# Recognition of an Anaerolinea response regulator by a nanobody

The target was a response regulator transcription factor from Anaerolinea, possibly just one domain of it. Its site combined nonpolar strand and helix surfaces with loops and charged side chains.

Target sequence: MTRILFLPDPHTLLWLEEGQPAEAILEALQRGEWIPPAPFHELPCADLRAMQIEDMVLITRAEPRAVVQPYLPNLSRRQMEVLKGLADGLTTRQIAHRLRISTRTVYLYVADLKRRFDAGTRAELVRRAMIVLSSLRR

Starting nanobody (118 residues): QVQLQESGGGLVQPGGSLRLSCIASGRTSDINAMGWFRQVPGKERTFVSGITIITDITYYVNSVKGRFTISRDRAKNTVYLQMNSLKPEDTAVYYCAAFVLLALKDYWGQGTQVTVSS

Backbone model:
């Protein structure tokens, strides 16, 4: 089974599974043969972009340079700013300075982000944040 | 972090109806999509229907369009699958599932048996 994440716009995530391997799904998209579910079945394949992330296929409508991070669901503005700092490789002190908040406050945001990303460590959070943000920016 | 519990399965004659329910608990505010999947023994699990949590857009596999309706009750964190005009080929274990984008992870219920036979 291959999991498909279809984001036709920043607020909408459709989750599907198909029996085809991810490569076959990506090839079908390139050939214009992958059809989104209704109500999106009329979107031209040429408007769709796809990539594989881990064992999933992400299909988006955004331009390659479009950044989806402001619309990552269920994150507050502050959570997103801390997450961006982590993905940029900043230390807790550098994030605190950038955002004009205390290092203790940054630690609290990092703890909350670890829970939301299902990450057991800061290192795992940074790795997952880089994967998710990179995938959504592309 | 997310737990899902299905109910409402059972035995029904062809042409009959069933309503499946799925209650979500845990970190439900992180859920981005929920849906129903089904599995016949010896075959792969297949997609049936889904609903987007923020925008409430519903979508279906072609074989169930017009017969099945997915809906939800936001207050109860519950998703429903109304199954009408049931056919023997709808016989399967039905799984509720939820996807959390931040964790890049899907969560599954234990499944509920639906049997359509005369």
């Amino acid at each position: 089974m291959t999991r498909i994440l279809f984001l036709p716009d920043p607020h909408t995530l459709l989750w599907l599974e198909e029996g085809q391997p991810a490569e076959a799904i990506l090839e079908a998209l390139q050939r214009g043969e992958w059809i989104p579910p209704a109500p999106f079945h009329e979107l031209p394949c040429a408007d769709l972009r796809a990539m594989q992330i881990e064992d999933m296929v992400l299909i988006t409508r955004a331009e390659p340079r479009a950044v989806v991070q402001p619309y990552l669901p269920n994150l507050s503005r502050r959570q997103m700013e801390v997450l961006k700092g982590l993905a940029d490789g900043l230390t807790t002190r550098q994030i605190a300075h950038r955002l004009r908040i205390s290092t203790r406050t940054v630690y609290l945001y990092v703890a909350d982000l670890k829970r939301r990303f299902d990450a057991g460590t800061r290192a795992e959070l940074v790795r997952r944040a880089m994967i998710v943000l990179s995938s959504l920016r592309r | 972090q997310v737990q899902l519990q299905e109910s409402g399965g059972g035995l029904v004659q062809p042409g009959g109806s069933l309503r499946l329910s799925c209650i979500a608990s845990g970190r439900t505010s992180d859920i981005n999509a929920m849906g129903w999947f089904r599995q016949v023994p010896g075959k792969e699990r297949t997609f049936v229907s889904g609903i987007t949590i923020i925008t409430d857009i519903t979508y279906y596999v072609n074989s169930v369009k017009g017969r099945f309706t997915i809906s939800r009750d936001r207050a109860k964190n519950t998703v429903y699958l109304q199954m009408n005009s049931l056919k023997p080929e709808d016989t399967a274990v039905y799984y509720c599932a939820a996807f959390v984008l931040l964790a890049l992870k899907d969560y599954w219920g234990q499944g509920t048996q639906v049997t359509v036979s005369s």

Numbering is sequential along each chain, not by an antibody scheme. All structures and binding effects here were predicted by computation, and none was measured. Every change was made to the binder, and each design was built on and compared with the best so far, the incumbent.

## Design 1: T52L/A97F/A103F

Binder T52 lay against target T12 and L14, A97 touched target W15, and the backbone of A103 hydrogen-bonded to target R128. Predicted binding was far weaker with the three changes. No reliable pose emerged, possibly because the larger side chains crowded the interface.

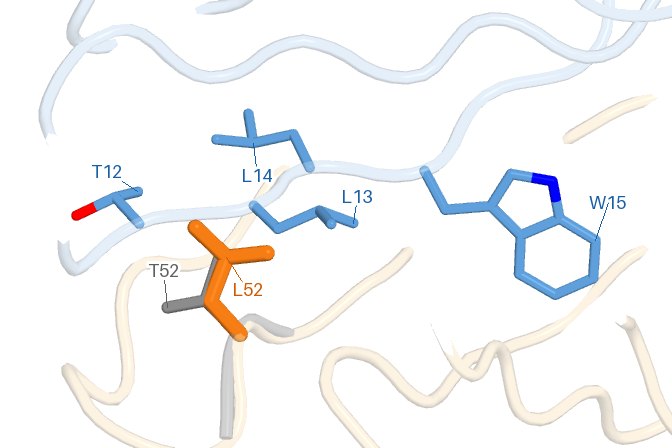
T52L laid onto the earlier pose beside target T12, L13, L14 and W15, with the old side chain gray, the new one orange and target residues blue. The close-ups each come from a single predicted structure, whose polar contacts are dashed; the text follows the consensus of the predictions, so the two can differ.

## Design 2: N32D/K105Y

N32 in CDR1 grazed target L13, while K105 in CDR3 formed a salt bridge with target D118. The design came out far behind in the prediction and could not be placed with confidence. Losing the ion pair or putting a charge beside leucine might each have been costly.

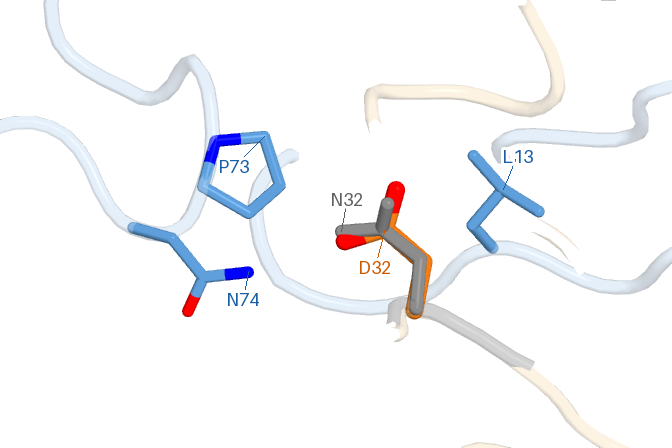
N32D laid onto the earlier pose, near target L13, P73 and N74.

## Design 3: I57N/L102A

I57 in CDR2 rested on target P39 and F40, and L102 in CDR3 met target L72, R116 and F117. Predicted affinity fell sharply, leaving the pose uncertain. Both changes removed nonpolar surface, a plausible cause.

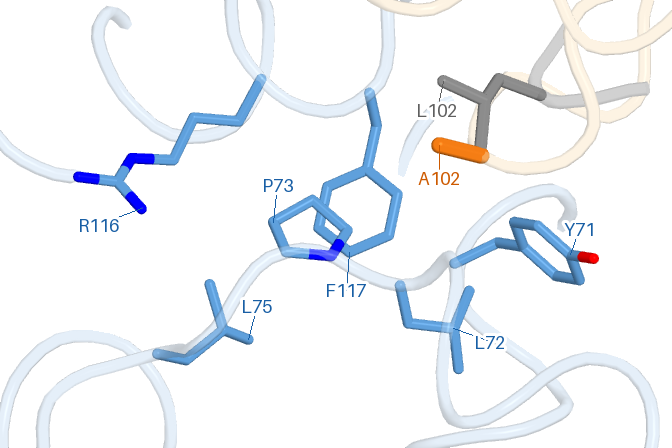
L102A with target Y71, L72, P73, L75, R116 and F117.

## Design 4: L101F

L101 in CDR3 touched target L13. This change was predicted to be helpful, and the design became the incumbent. F101 reached target L5, V68 and L72, suggesting that the ring filled a hydrophobic space better than leucine had. Binder A33, I54 and L104 also gained contacts, although Q1 lost its hydrogen bond to target D118.

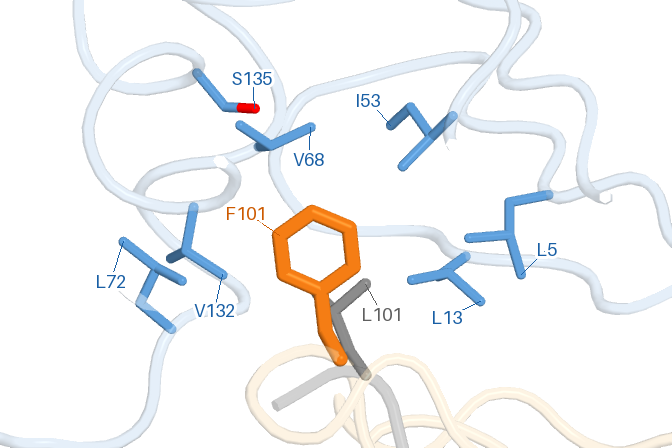
L101F among target L5, L13, I53, V68, L72, V132 and S135.

## Design 5: F99K/D106T

In CDR3, F99 lay against target L5, W15 and M56, while D106 touched target W15 and formed a salt bridge with target R3. The pair scored far below the incumbent, without a dependable pose. Replacing a ring and an acid with lysine and threonine probably suited this nonpolar, arginine-flanked patch poorly.

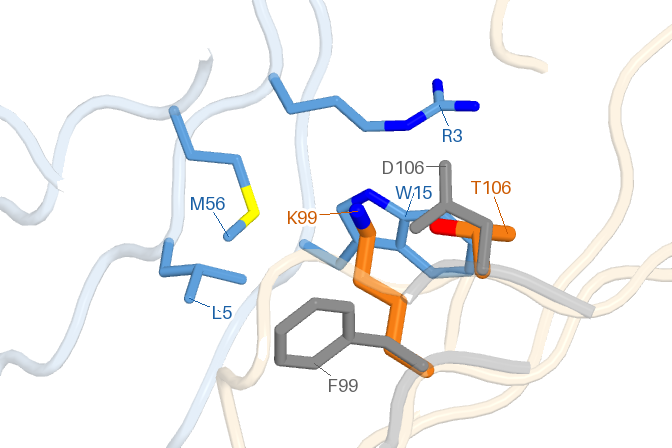
F99K/D106T laid onto the earlier pose, with target R3, L5, W15 and M56.

## Design 6: T52S/T58P

T52 contacted target T12 and L14, whereas T58 only brushed target P39. Predicted binding was weaker. S52 made only glancing contact with target H11, T12 and L13, and P58 stayed marginal. Binder N32 settled against target L13, but D106 lost its packing with target R3. Looser contact or proline's backbone constraint could have been responsible.

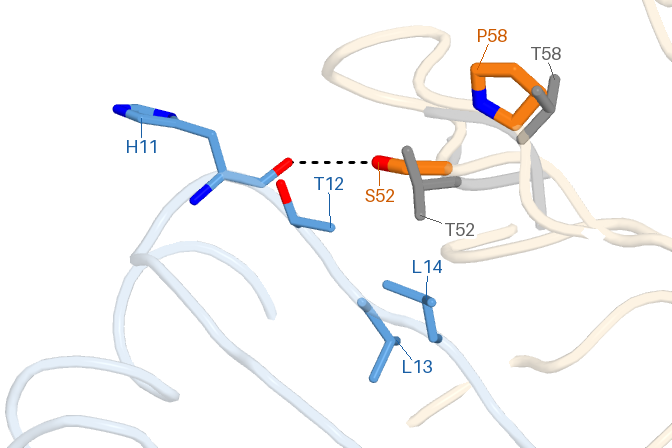
T52S/T58P near target H11, T12, L13 and L14.

## Design 7: T52S/F99Y

T52 again started beside target T12 and L14, and F99 beside target L5, W15 and M56. Predicted affinity rose greatly, and both changes were carried forward.

S52 now hydrogen-bonded to the backbone of target L13. Y99 kept the ring contacts with L5 and W15 but not M56. Binder N32 and T55 gained packing and R27 bonded to the backbone of target R115, while D30 lost its salt bridge to target R116. The serine's new bond may have helped, but T52S had also appeared in Design 6, so neither change could be credited alone.

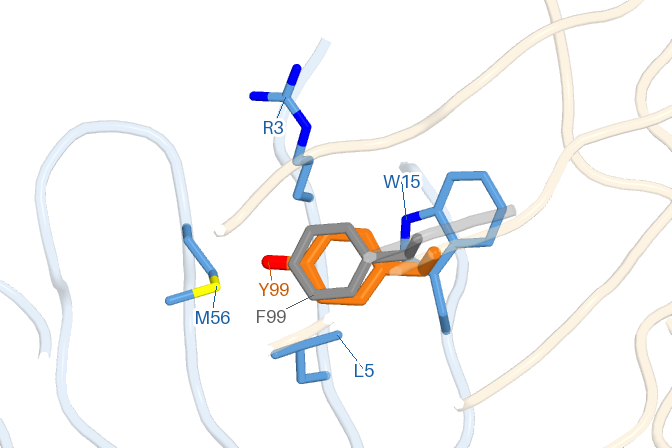
F99Y with target R3, L5, W15 and M56.

## Design 8: T58V/Y59F/Y107W

T58 skimmed target A38 and P39. Y59 touched target L14, W15 and P37 and hydrogen-bonded to the W15 backbone, while Y107 hydrogen-bonded to target D118. Together the changes were predicted to be very harmful, and no credible pose was found. Each removed a hydroxyl group, but which loss mattered, if any, was unresolved.

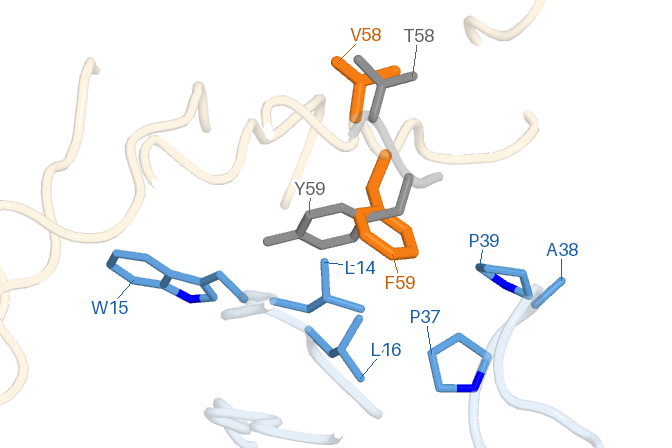
Y59F/T58V beside target L14, W15, L16, P37, A38 and P39.

## Design 9: Y107F

Y107, at the end of CDR3, both touched and hydrogen-bonded to target D118. The design came out behind in the prediction. F107 made no lasting target contact, and binder F101 lost touch with target L72. Since only the hydroxyl had been removed, its bond to the carboxylate was probably valuable.

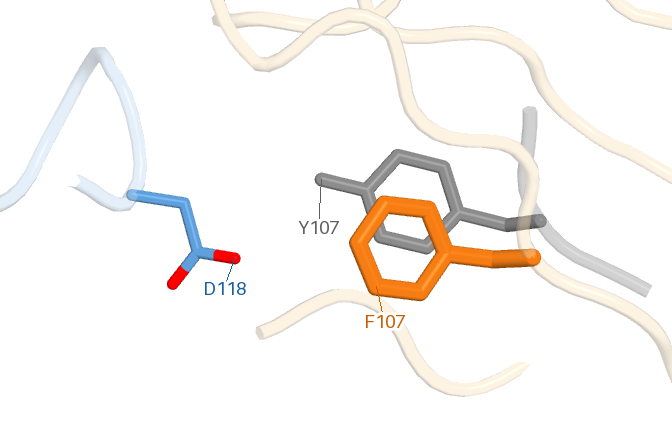
Y107F beside target D118.

## Design 10: T55Q/Y107N

T55 in CDR2 sat against target H11 and T12, hydrogen-bonding to the latter, and Y107 engaged target D118. This design scored far below the incumbent and had no well-defined pose. Amides can form hydrogen bonds, but glutamine may have been too long or asparagine too short.

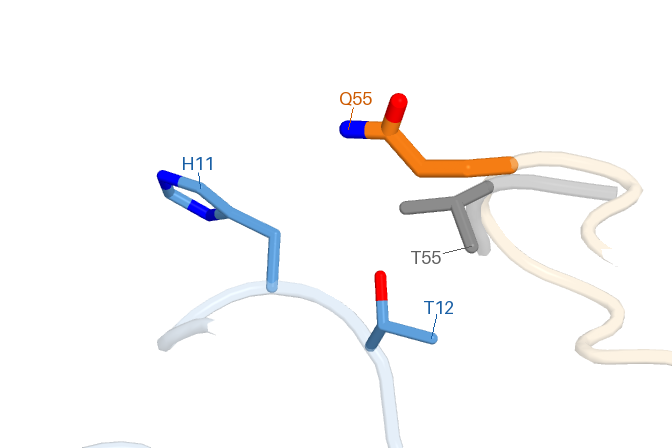
T55Q laid onto the earlier pose, next to target H11 and T12.

## Design 11: K105Q/D106Y

K105 lay near the like-charged target R128. D106 paired with target R3 and touched target W15, close to the acidic target E17. Predicted affinity fell, and the nanobody adopted a different pose. Q105 had no stable partner, and Y106 met target I53. Relief from repulsion apparently did not make up for the lost salt bridge, though the shift complicated the comparison.

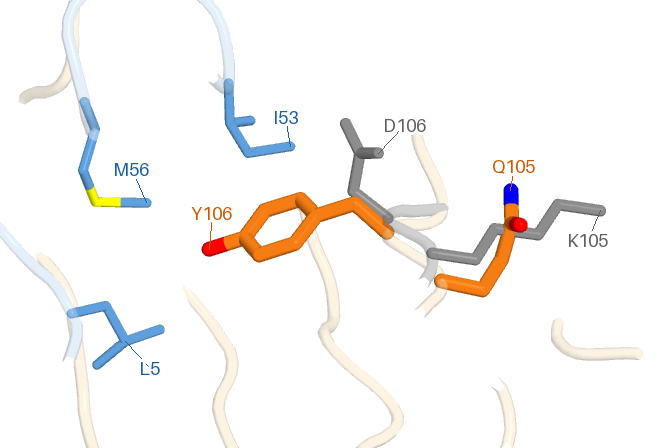
D106Y/K105Q with target L5, I53 and M56, the old binder laid onto the new pose.

## Design 12: R27H/Y59A/L102M

R27 in CDR1 hydrogen-bonded to the backbone of target R115. Y59 bonded to that of target W15 and lay against target L14, W15 and P37, while L102 touched target P73. The design came out ahead in the prediction and replaced the incumbent.

H27 had no persistent contact, A59 retained L14 and P37, and M102 retained P73. Binder A33, F47 and S52 gained packing with target L13, W15 and T12, respectively. Closer seating may have outweighed the lost hydrogen bonds, but the individual effects were not separated.

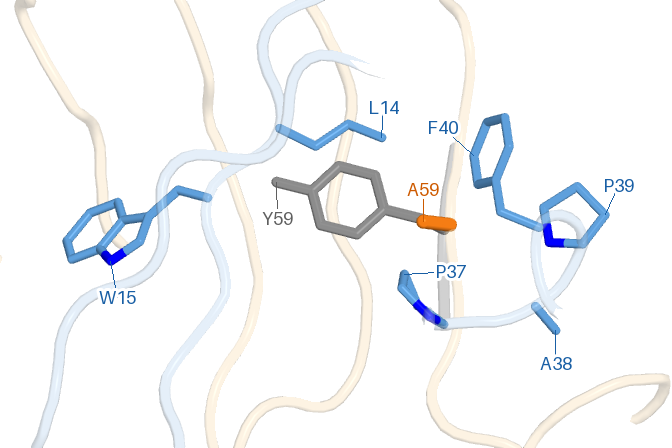
Y59A with target L14, W15, P37, A38, P39 and F40.

## Design 13: A33T/I54N/A59Y

A33 touched target L13, I54 grazed target H11, and A59 met target L14 and P37. Predicted binding was weaker. T33 hydrogen-bonded to the L13 backbone and reached target W15, N54 remained peripheral, and Y59 regained its bond to the W15 backbone. However, binder S52 lost its hold on target T12 and L13, and F47 left W15. The new bonds seemingly came at the expense of existing contacts.

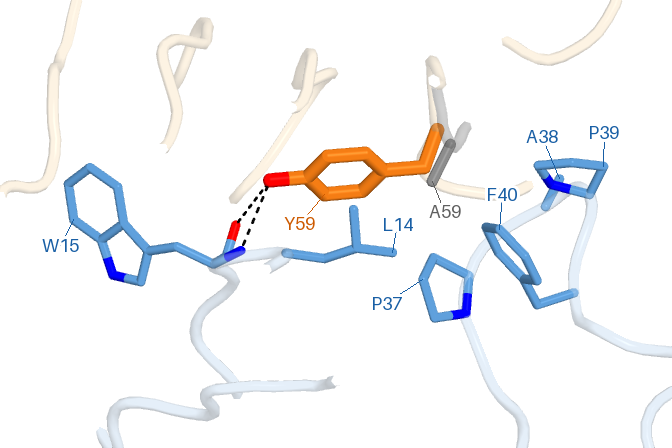
A59Y with target L14, W15, P37, A38, P39 and F40.

## Design 14: F101V/D106V

F101 was nestled among target L5, L13, V68, Y71, L72 and L136, and D106 engaged target R3 and W15. The changes were predicted to be strongly harmful, with no trustworthy pose. Valine was probably too small for the space at 101, and it could not form a salt bridge at 106.

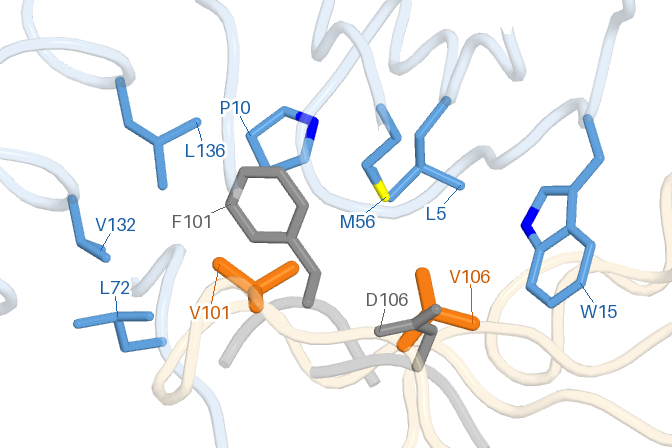
F101V/D106V with target L5, P10, W15, M56, L72, V132 and L136.

## Design 15: S52R/T55R

S52 touched target T12 and hydrogen-bonded to the backbone of target L13, while T55 met target H11 and bonded to T12. Predicted affinity fell steeply, and the pose was unresolved. Long, charged arginines likely could not fit where short hydroxyl side chains had approached the loop.

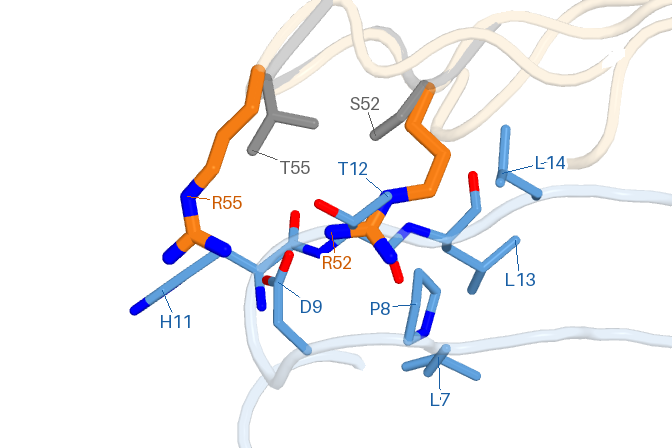
S52R/T55R laid onto the earlier pose, with target L7, P8, D9, H11, T12, L13 and L14.

## What the predictions favored

Design 12 was the best overall, carrying R27H/T52S/Y59A/F99Y/L101F/L102M. Its modelled interface was confident, and its predicted binding was far stronger than the starting nanobody's.

Final sequence: QVQLQESGGGLVQPGGSLRLSCIASGHTSDINAMGWFRQVPGKERTFVSGISIITDITAYVNSVKGRFTISRDRAKNTVYLQMNSLKPEDTAVYYCAAYVFMALKDYWGQGTQVTVSS

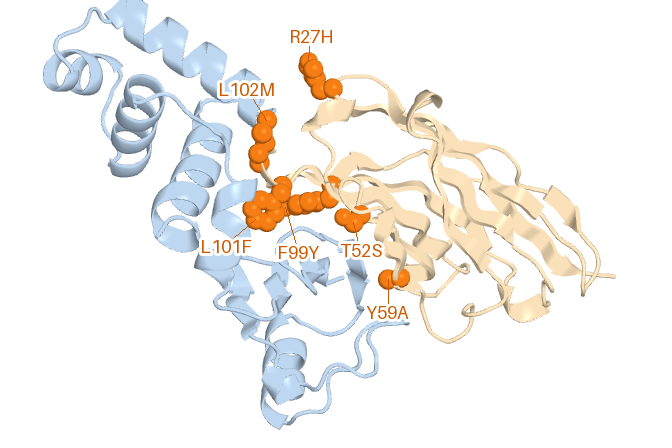
The whole final complex, with the target pale blue, the binder pale orange and side chains that differ from the start as orange spheres.

The predictions favored aromatic packing at the center of the site. The clearest case was phenylalanine at binder position 101, in the hydrophobic space around target L5, V68 and L72. Binder Y99 covered target L5 and W15, and framework residues F37, F47 and W108 surrounded the same tryptophan.

Around this core, they favored well-placed polar groups: the hydroxyl of binder Y107 for target D118 and, on evidence from combined changes, an acid at 106 for target R3, lysine at 105 near D118, and short hydroxyl side chains at 52 and 55 for the H11–L13 loop. Nonpolar side chains at 57 and 102 were retained, and alanine sufficed at 59.

Designs fared poorly in the predictions when they added bulk at 52 or 55, gave up the ring at 99 or 101, or replaced D106 or Y107. Extra hydrogen bonds were no advantage when neighboring contacts were lost with them.